# Mutating a nanobody against a phage head-closure protein

The target was a head-closure protein, or possibly one domain of it, from an unclassified tailed phage of the class Caudoviricetes. The site lay across several strands and their loops, with an acidic stretch in one part and a group of arginines in another.

Target sequence: MASIAKAAFDRAAKNINRVLGDSFTYTRYSDDSETPDIMITINRNKKVNDNFGNLIGYRNEASILKADLTDRPDPRDTFVNAEGQRWRVGEVTIENISKWYVDVQEV

Starting nanobody: QVQLQESGGGLVQPGGSLRLSCAASGFEFDLFSMNWVRQAPGEGREWVSSIRQNGTKKYYADSVKGRFTIARDNVKNTLYLLMDSLKSDDTAVYYCARTLRGFRGSLESLDSWGQGTQVTVSS

Co-folded model of the target and the binder:
């Protein structure tokens, strides 16, 4: 039986992501499979600071619900929306109980 | 700038074979599905075949299934169409095209096209 706390957290994370995200088709490079209609939120130009708080660069970060993408995102995976905006997945940067956070680059 | 250049067309007798190539540049080839589309004289464009990014999933129009094979070489950034058992109905200009988004068999899902290569099947 799934934890009540996990189920409640998953439901809340799903609601937030669906309000703030865009719909994409996700392609896994390893087997060419695709998963349509995944809501992905992209934080463009996120500041990257060193250990002393100095700005050293910018990156794009995507958040993806584990409920929508159960397996870990891998490099070379891609996702594309209806407008044709296509993104390449890099590394998972943060993972919590309900979401993957990955760096991404528009291609 | 996206560039797609087809080659390998020509005149061939019915039952013959041809191999088409499409050289790709100006984009990260292995991040896109690729397609072959053909246009017979006086007709609209017809989707022929698609191949996913790493080459393991391949799709064909019913009219070519079993006779044509799509393939890609992601090291050489080249798309191929091996055409066997050619018929007069296969006479067309063949185009290489890059997928804009994930619909197979839809011409509107394609955003970049080559100039085409002529295939003529005639006795």
């Amino acid at each position: 039986m799934a934890s009540i706390a996990k189920a409640a957290f998953d439901r809340a994370a799903k609601n937030i992501n669906r309000v703030l995200g865009d719909s994409f088709t996700y392609t896994r490079y390893s087997d060419d499979s695709e998963t349509p209609d995944i809501m992905i939120t992209i934080n463009r130009n996120k500041k990257v600071n060193d250990n002393f708080g100095n700005l050293i660069g910018y990156r794009n970060e995507a958040s993806i619900l584990k409920a929508d993408l159960t397996d870990r995102p891998d490099p070379r995976d891609t996702f594309v929306n209806a407008e044709g905006q296509r993104w390449r997945v890099g590394e998972v940067t943060i993972e919590n109980i309900s979401k993957w956070y990955v760096d991404v680059q528009e291609v | 700038q996206v560039q797609l250049q087809e080659s390998g067309g020509g005149l061939v007798q019915p039952g013959g074979s041809l191999r088409l190539s499409c050289a790709a540049s100006g984009f990260e080839f292995d991040l896109f599905s690729m397609n072959w589309v053909r246009q017979a004289p006086g007709e609209g464009r017809e989707w022929v075949s698609s191949i996913r990014q790493n080459g393991t999933k391949k799709y064909y129009a019913d009219s070519v299934k079993g006779r044509f094979t799509i393939a890609r070489d992601n090291v050489k950034n080249t798309l191929y169409l091996l055409m066997d058992s050619l018929k007069s109905d296969d006479t067309a200009v063949y185009y290489c095209a890059r997928t804009l988004r994930g619909f197979r068999g839809s011409l509107e899902s394609l955003d970049s096209w080559g100039q085409g290569t002529q295939v003529t099947v005639s006795s």

All structures and binding effects here were computed, not measured in a laboratory. Numbering runs sequentially along each chain, without an antibody scheme.

At the start, the binder's first recognition loop, CDR1, met target Arg76, Arg86 and Arg88. CDR2 gathered around target Asp32, and CDR3 lay along target Ala82, Gly84 and Arg86. Each design was made from the best so far, the incumbent, and its mutations were carried forward only if it did better.

## 1. R52I + R101L

Predicted affinity with R52I + R101L fell far below that of the starting nanobody. Binder Arg52 had hydrogen-bonded to target Thr27 and formed a salt bridge with Glu34, while binder Arg101 had rested on target Ala82. The variant could not be placed reliably, and neither mutation could be singled out.

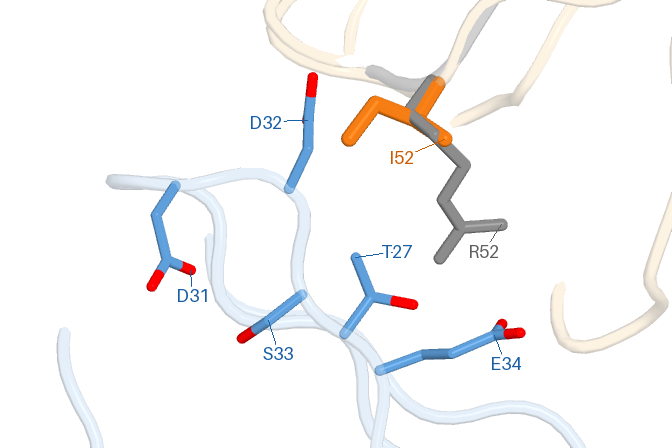
R52I overlaid on the earlier pose near target Thr27, Asp32 and Glu34, with the old side chain gray, the new one orange and target residues blue. In every panel, a dashed line is a polar contact in that particular model; the description keeps to bonds found in a majority of the models.

## 2. L100K

The binder with L100K was predicted to bind far less avidly than the incumbent. Its leucine had lain against target Gly84, with a backbone hydrogen bond to Arg86. No dependable complex emerged, perhaps because lysine brought a positive charge close to that arginine.

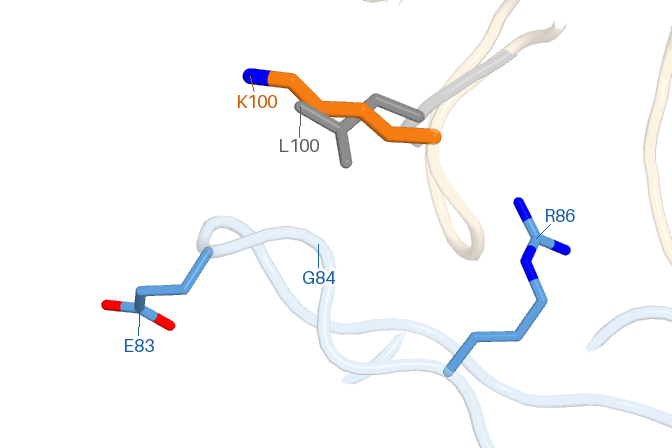
L100K overlaid on the earlier pose near target Glu83, Gly84 and Arg86.

## 3. G55R + T56R

My guess from the modelling was that G55R + T56R greatly weakened binding. Both original binder residues had hydrogen-bonded to target Asp32 through their backbones. Arginines might seem natural partners for an aspartate, but the binding position became uncertain, possibly because two long side chains crowded a close-fitting turn.

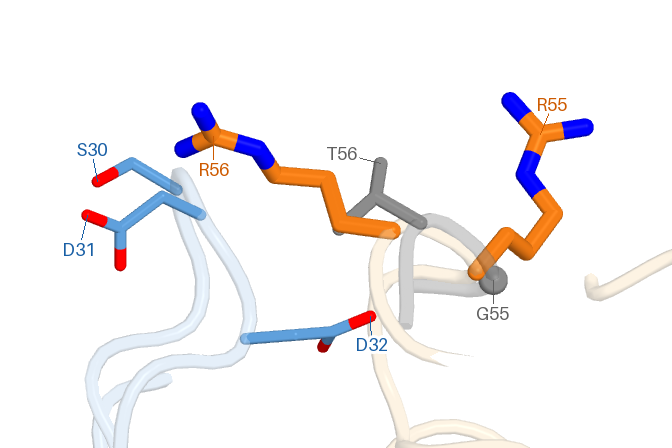
G55R + T56R overlaid on the earlier pose near target Ser30, Asp31 and Asp32.

## 4. E28R + L100D

Computed affinity with E28R + L100D declined steeply, and the binder found no convincing placement. Reversing the charge of binder Glu28 would forfeit its salt bridge with target Arg88, while aspartate would poorly imitate binder Leu100 against target Gly84. Either could have been responsible.

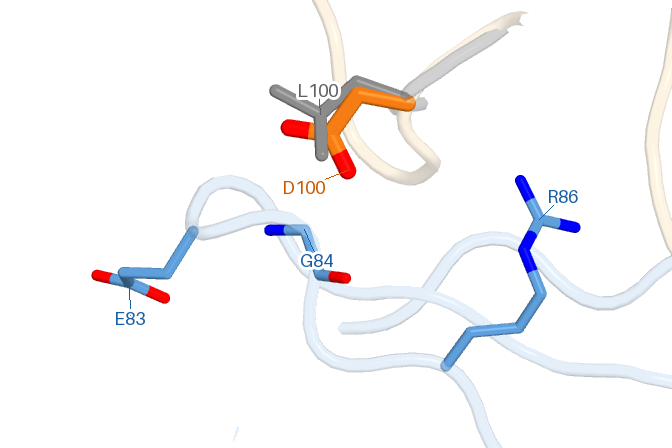
L100D overlaid on the earlier pose near target Glu83, Gly84 and Arg86.

## 5. L100H

The binder with L100H was expected to bind about as avidly as the incumbent. Histidine preserved the contacts with target Gly84 and Arg86 and added a hydrogen bond to the backbone of Glu83. The position could evidently accept a polar ring, but without a gain, leucine stayed.

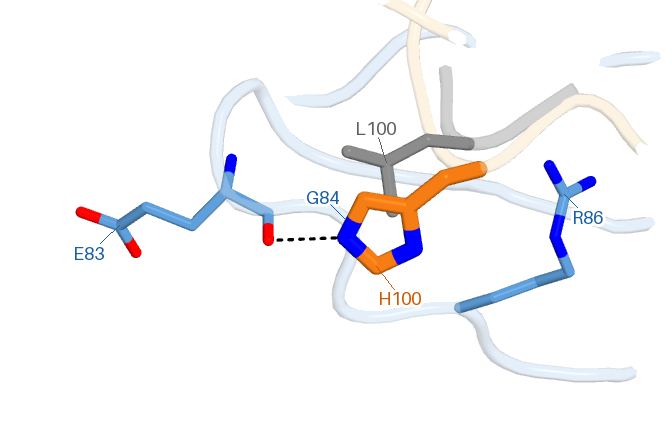
L100H beside target Glu83, Gly84 and Arg86.

## 6. F32Y + L100I

My reading of the prediction was that F32Y + L100I weakened binding severely. Binder Phe32 had leaned on target Arg86, and binder Leu100 on target Gly84. An added hydroxyl and a shifted branch are modest changes, and no trustworthy structure was available to explain their cost.

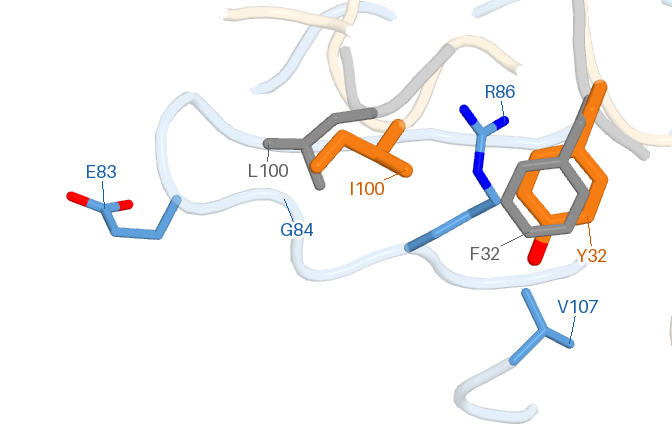
F32Y + L100I with target Glu83, Gly84, Arg86 and Val107.

## 7. N54Y + L100F

Modelled affinity with N54Y + L100F dropped far below the incumbent's. Binder Asn54 had hydrogen-bonded to the backbone of target Tyr29 and Ser30. An aromatic ring may have been too bulky there, or at binder position 100 against target Gly84, but the new contacts were unresolved.

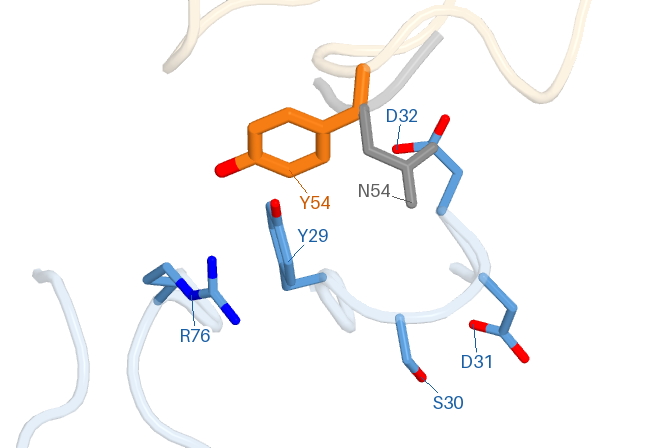
N54Y among target Tyr29, Ser30, Asp32 and Arg76.

## 8. R52M

The binder with R52M was predicted to bind far more avidly, and it became the incumbent. Methionine gave up arginine's hydrogen bond to target Thr27 and salt bridge with Glu34, yet still lay against Asp32 and Glu34. Binder Phe32 gained contact with target Val107, and binder Thr56 traded a hydrogen bond to target Asp32 for packing.

Charged groups must shed water to enter an interface, a cost that salt bridges do not always repay. Methionine may have supplied the packing without that expense.

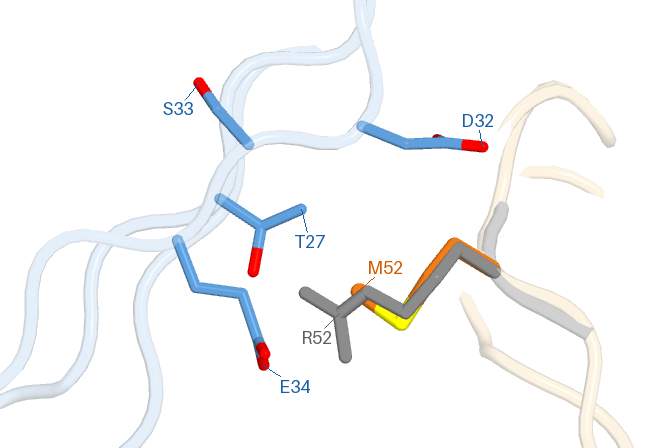
R52M beside target Thr27, Asp32 and Glu34.

## 9. N54S

My guess from the model was that N54S left binding about unchanged. Serine kept the hydrogen bond to the backbone of target Tyr29, lost the one to Ser30 and added one to Asp32. The exchange seemed roughly even, and asparagine stayed.

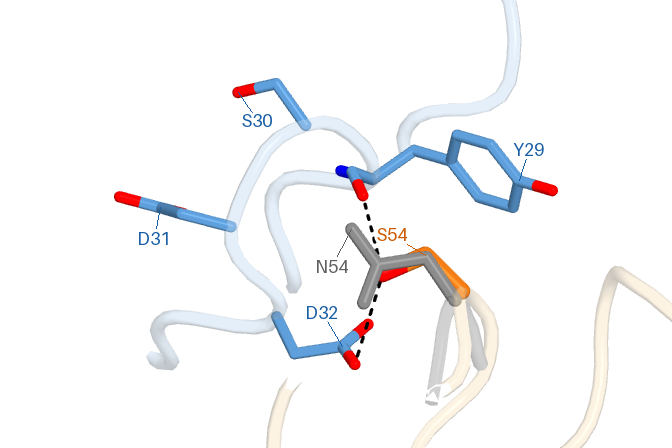
N54S beside target Tyr29, Ser30 and Asp32.

## 10. N54S + T56S

Predicted affinity with N54S + T56S showed no real departure from the incumbent. Binder Ser54 behaved as before, while binder Ser56 replaced threonine's packing with hydrogen bonds to target Asp32 and the backbone of Asp31. Small polar residues appeared interchangeable here, and neither mutation was kept.

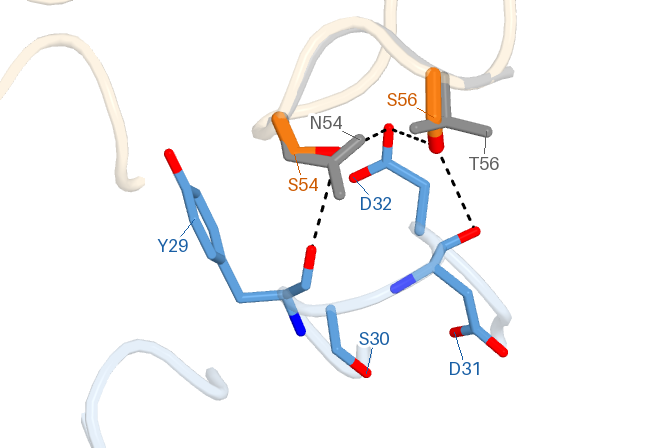
N54S + T56S along target Tyr29, Ser30, Asp31 and Asp32.

## 11. F32D + N54W

The binder with F32D + N54W was expected to bind much less avidly than the incumbent, and it lacked a credible pose. Aspartate removed the ring that had touched target Arg86 and Val107, while tryptophan put bulk where asparagine had fitted against target Tyr29 and Asp32. Both were plausible causes.

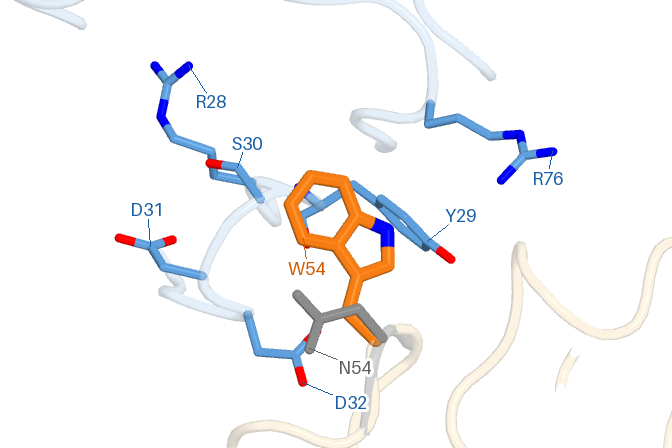
N54W overlaid on the earlier pose near target Tyr29, Ser30, Asp32 and Arg76.

## 12. T56S

I took the prediction to mean that T56S alone left binding much as it was. Serine's hydroxyl bonded to target Asp32 where threonine had packed, while binder Gln53 lost its hydrogen bond to target Thr78. These shifts may have cancelled, and the incumbent remained.

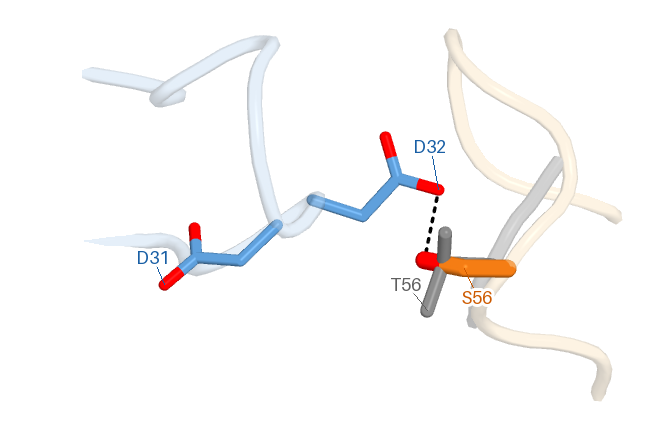
T56S beside target Asp31 and Asp32.

## 13. M52K

Computed affinity with M52K declined sharply. Lysine restored the hydrogen bond to target Thr27 and the salt bridge with Glu34, while binder Phe32 lost touch with target Val107. This echoed the original arginine, suggesting that positive charge suited the position poorly despite its acidic neighbours.

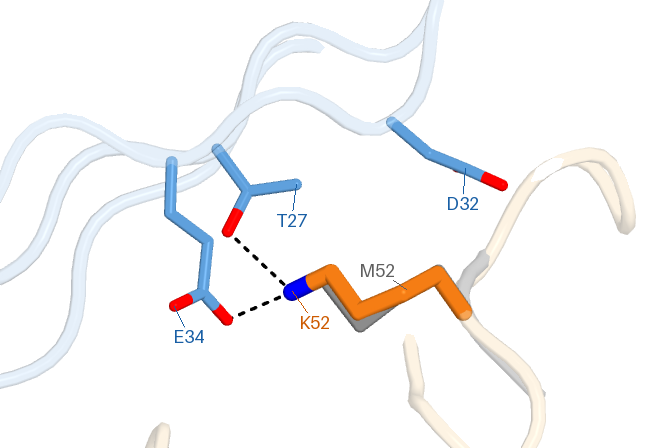
M52K beside target Thr27, Asp32 and Glu34.

## 14. L31I + R101K

The binder with L31I + R101K was predicted to bind far less avidly than the incumbent. Isoleucine lost leucine's contact with target Arg88. Lysine only grazed the target loop where arginine had engaged Ala82 and Gly84. Binder Phe32 also parted from target Val107, and binder Gln53 lost its bond to target Thr78, so two conservative swaps together seemed to loosen all three loops.

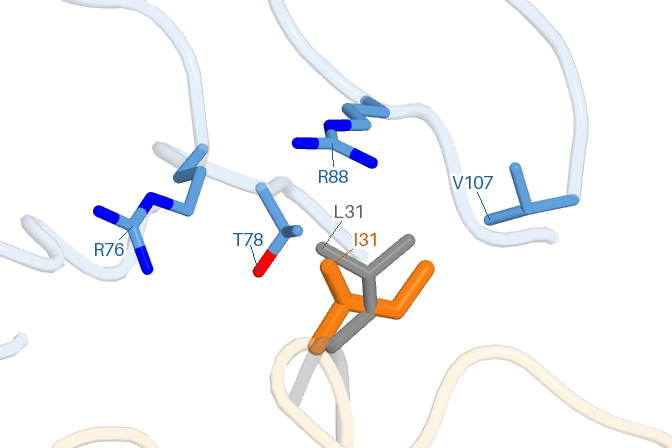
L31I among target Arg76, Thr78, Arg88 and Val107.

## 15. M52Q

My guess from the computation was that M52Q weakened binding, though less drastically than lysine had. Glutamine hydrogen-bonded to target Glu34 and the backbone of Asp32 but lost methionine's packing against Glu34. Nonpolar contact again appeared to be worth more here than polar bonds.

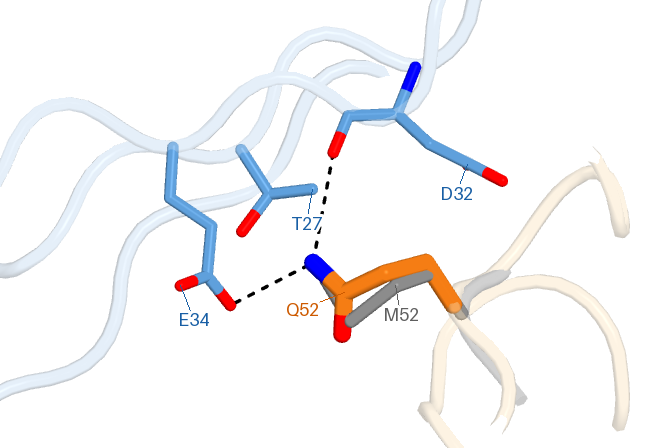
M52Q beside target Thr27, Asp32 and Glu34.

## 16. T56S + G102P

Predicted affinity with T56S + G102P improved on the incumbent, and both mutations were carried forward. Binder Gly102 had made no lasting contact, whereas proline settled against target Thr25 and Val80. Binder Ser56 hydrogen-bonded to target Asp31 and Asp32, and binder Arg101 lost its bond to the backbone of target Ala82.

Since T56S alone had been neutral, proline probably made the difference, through new packing or a stiffer loop, although it was never tried without the serine.

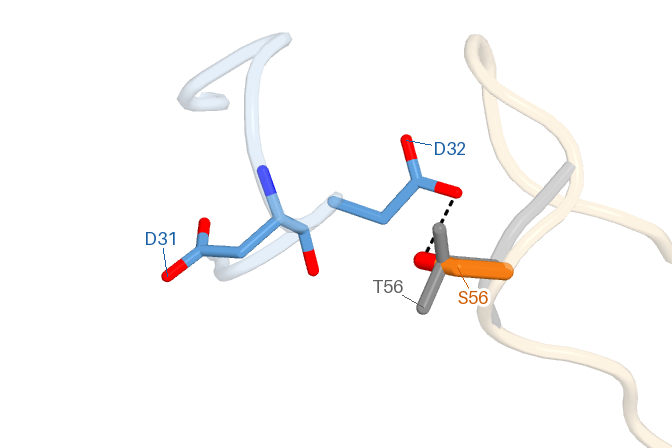
T56S beside target Asp31 and Asp32.

## 17. D30E

The binder with D30E was expected to bind about as avidly as the incumbent, so aspartate stayed. That residue had touched target Tyr29 and formed a salt bridge with Arg76, but the longer glutamate merely brushed them. Binder Phe32 and Gln53 also lost contacts, leaving the even outcome unexplained.

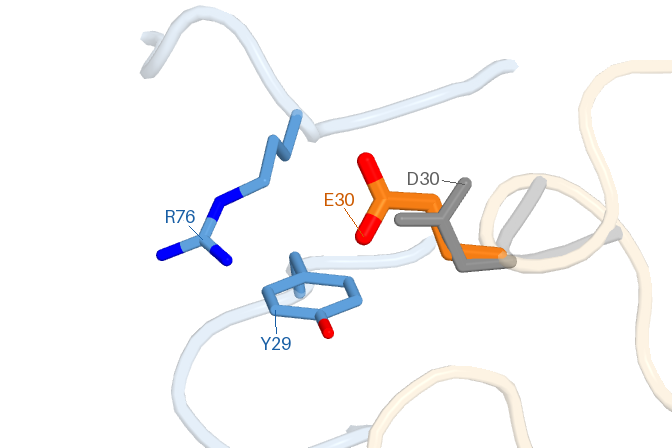
D30E near target Tyr29 and Arg76.

## 18. L31Y + Q53M

My reading of the model was that L31Y + Q53M greatly weakened binding. Tyrosine retained leucine's partners, but methionine lost glutamine's hydrogen bond to target Thr78 while gaining contact with Thr27. The salt bridge from binder Glu28 to target Arg88 also vanished. These polar losses may have mattered, though the mutations' effects could not be separated.

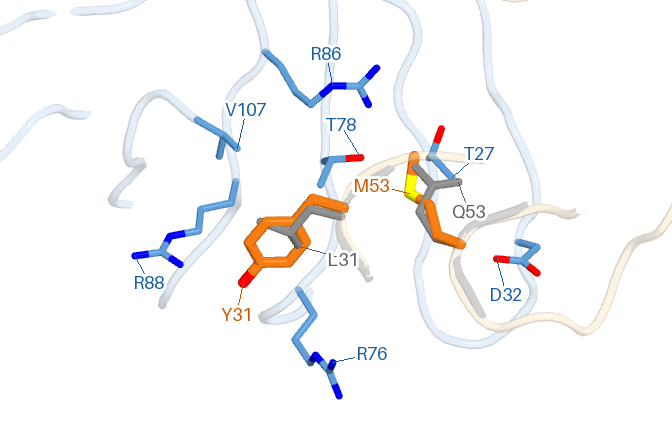
L31Y + Q53M among target Thr27, Asp32, Thr78, Arg88 and Val107.

## 19. K57H + P102Y

Modelled affinity with K57H + P102Y fell far short of the incumbent's, and no reliable arrangement emerged. Histidine may have fitted target Asp32 less well than lysine, or tyrosine may have overfilled proline's spot against target Thr25 and Val80.

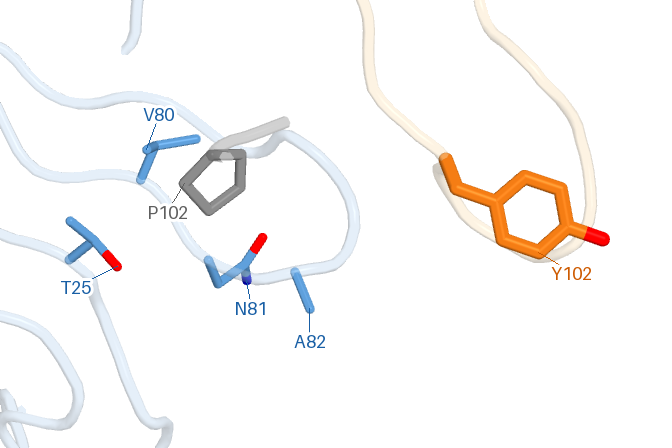
P102Y overlaid on the earlier pose near target Thr25, Val80 and Ala82.

## What this target wants

The best design carried R52M + T56S + G102P. It was predicted to bind far better than the starting nanobody, with a confidently modelled interface.

Best sequence: QVQLQESGGGLVQPGGSLRLSCAASGFEFDLFSMNWVRQAPGEGREWVSSIMQNGSKKYYADSVKGRFTIARDNVKNTLYLLMDSLKSDDTAVYYCARTLRPFRGSLESLDSWGQGTQVTVSS

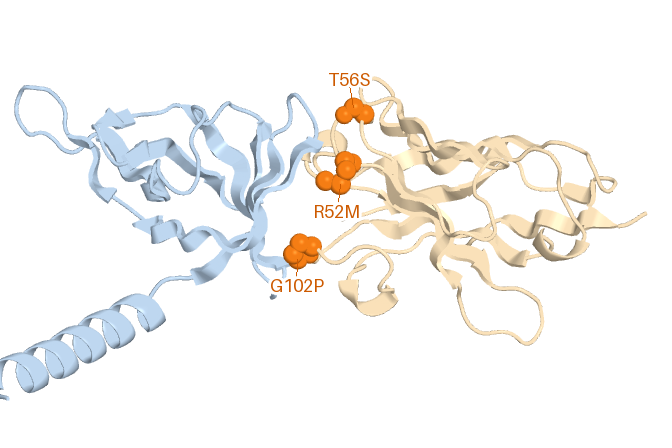
The whole complex, with the target pale blue, the binder pale orange and the side chains of R52M + T56S + G102P as orange spheres.

Along the acidic stretch, the predictions favored methionine at binder position 52 over arginine, lysine or glutamine. Target Glu34 still had a salt bridge in the best design, from binder Arg104. Binder residues 53 to 57 held target Asp32 through their backbones, and the favored turn stayed compact: asparagine or serine at 54, glycine at 55, and serine or threonine at 56.

Around the target's arginines, the favored binder kept hydrophobic Leu31 and Phe32, with acidic residues at 28 and 30. In CDR3, it bonded to target Arg86 through the backbone at 99 and 100. Leucine or histidine served at 100, Arg101 lay against target Ala82, and Pro102 extended the interface to target Thr25 and Val80.

The clearest things to avoid, by these predictions, were positive charge at binder position 52 and lysine at 100. Designs with bulky residues at 54 to 56 or 102, or with replacements at 31 or 32, also fared badly, though that evidence came only from paired mutations.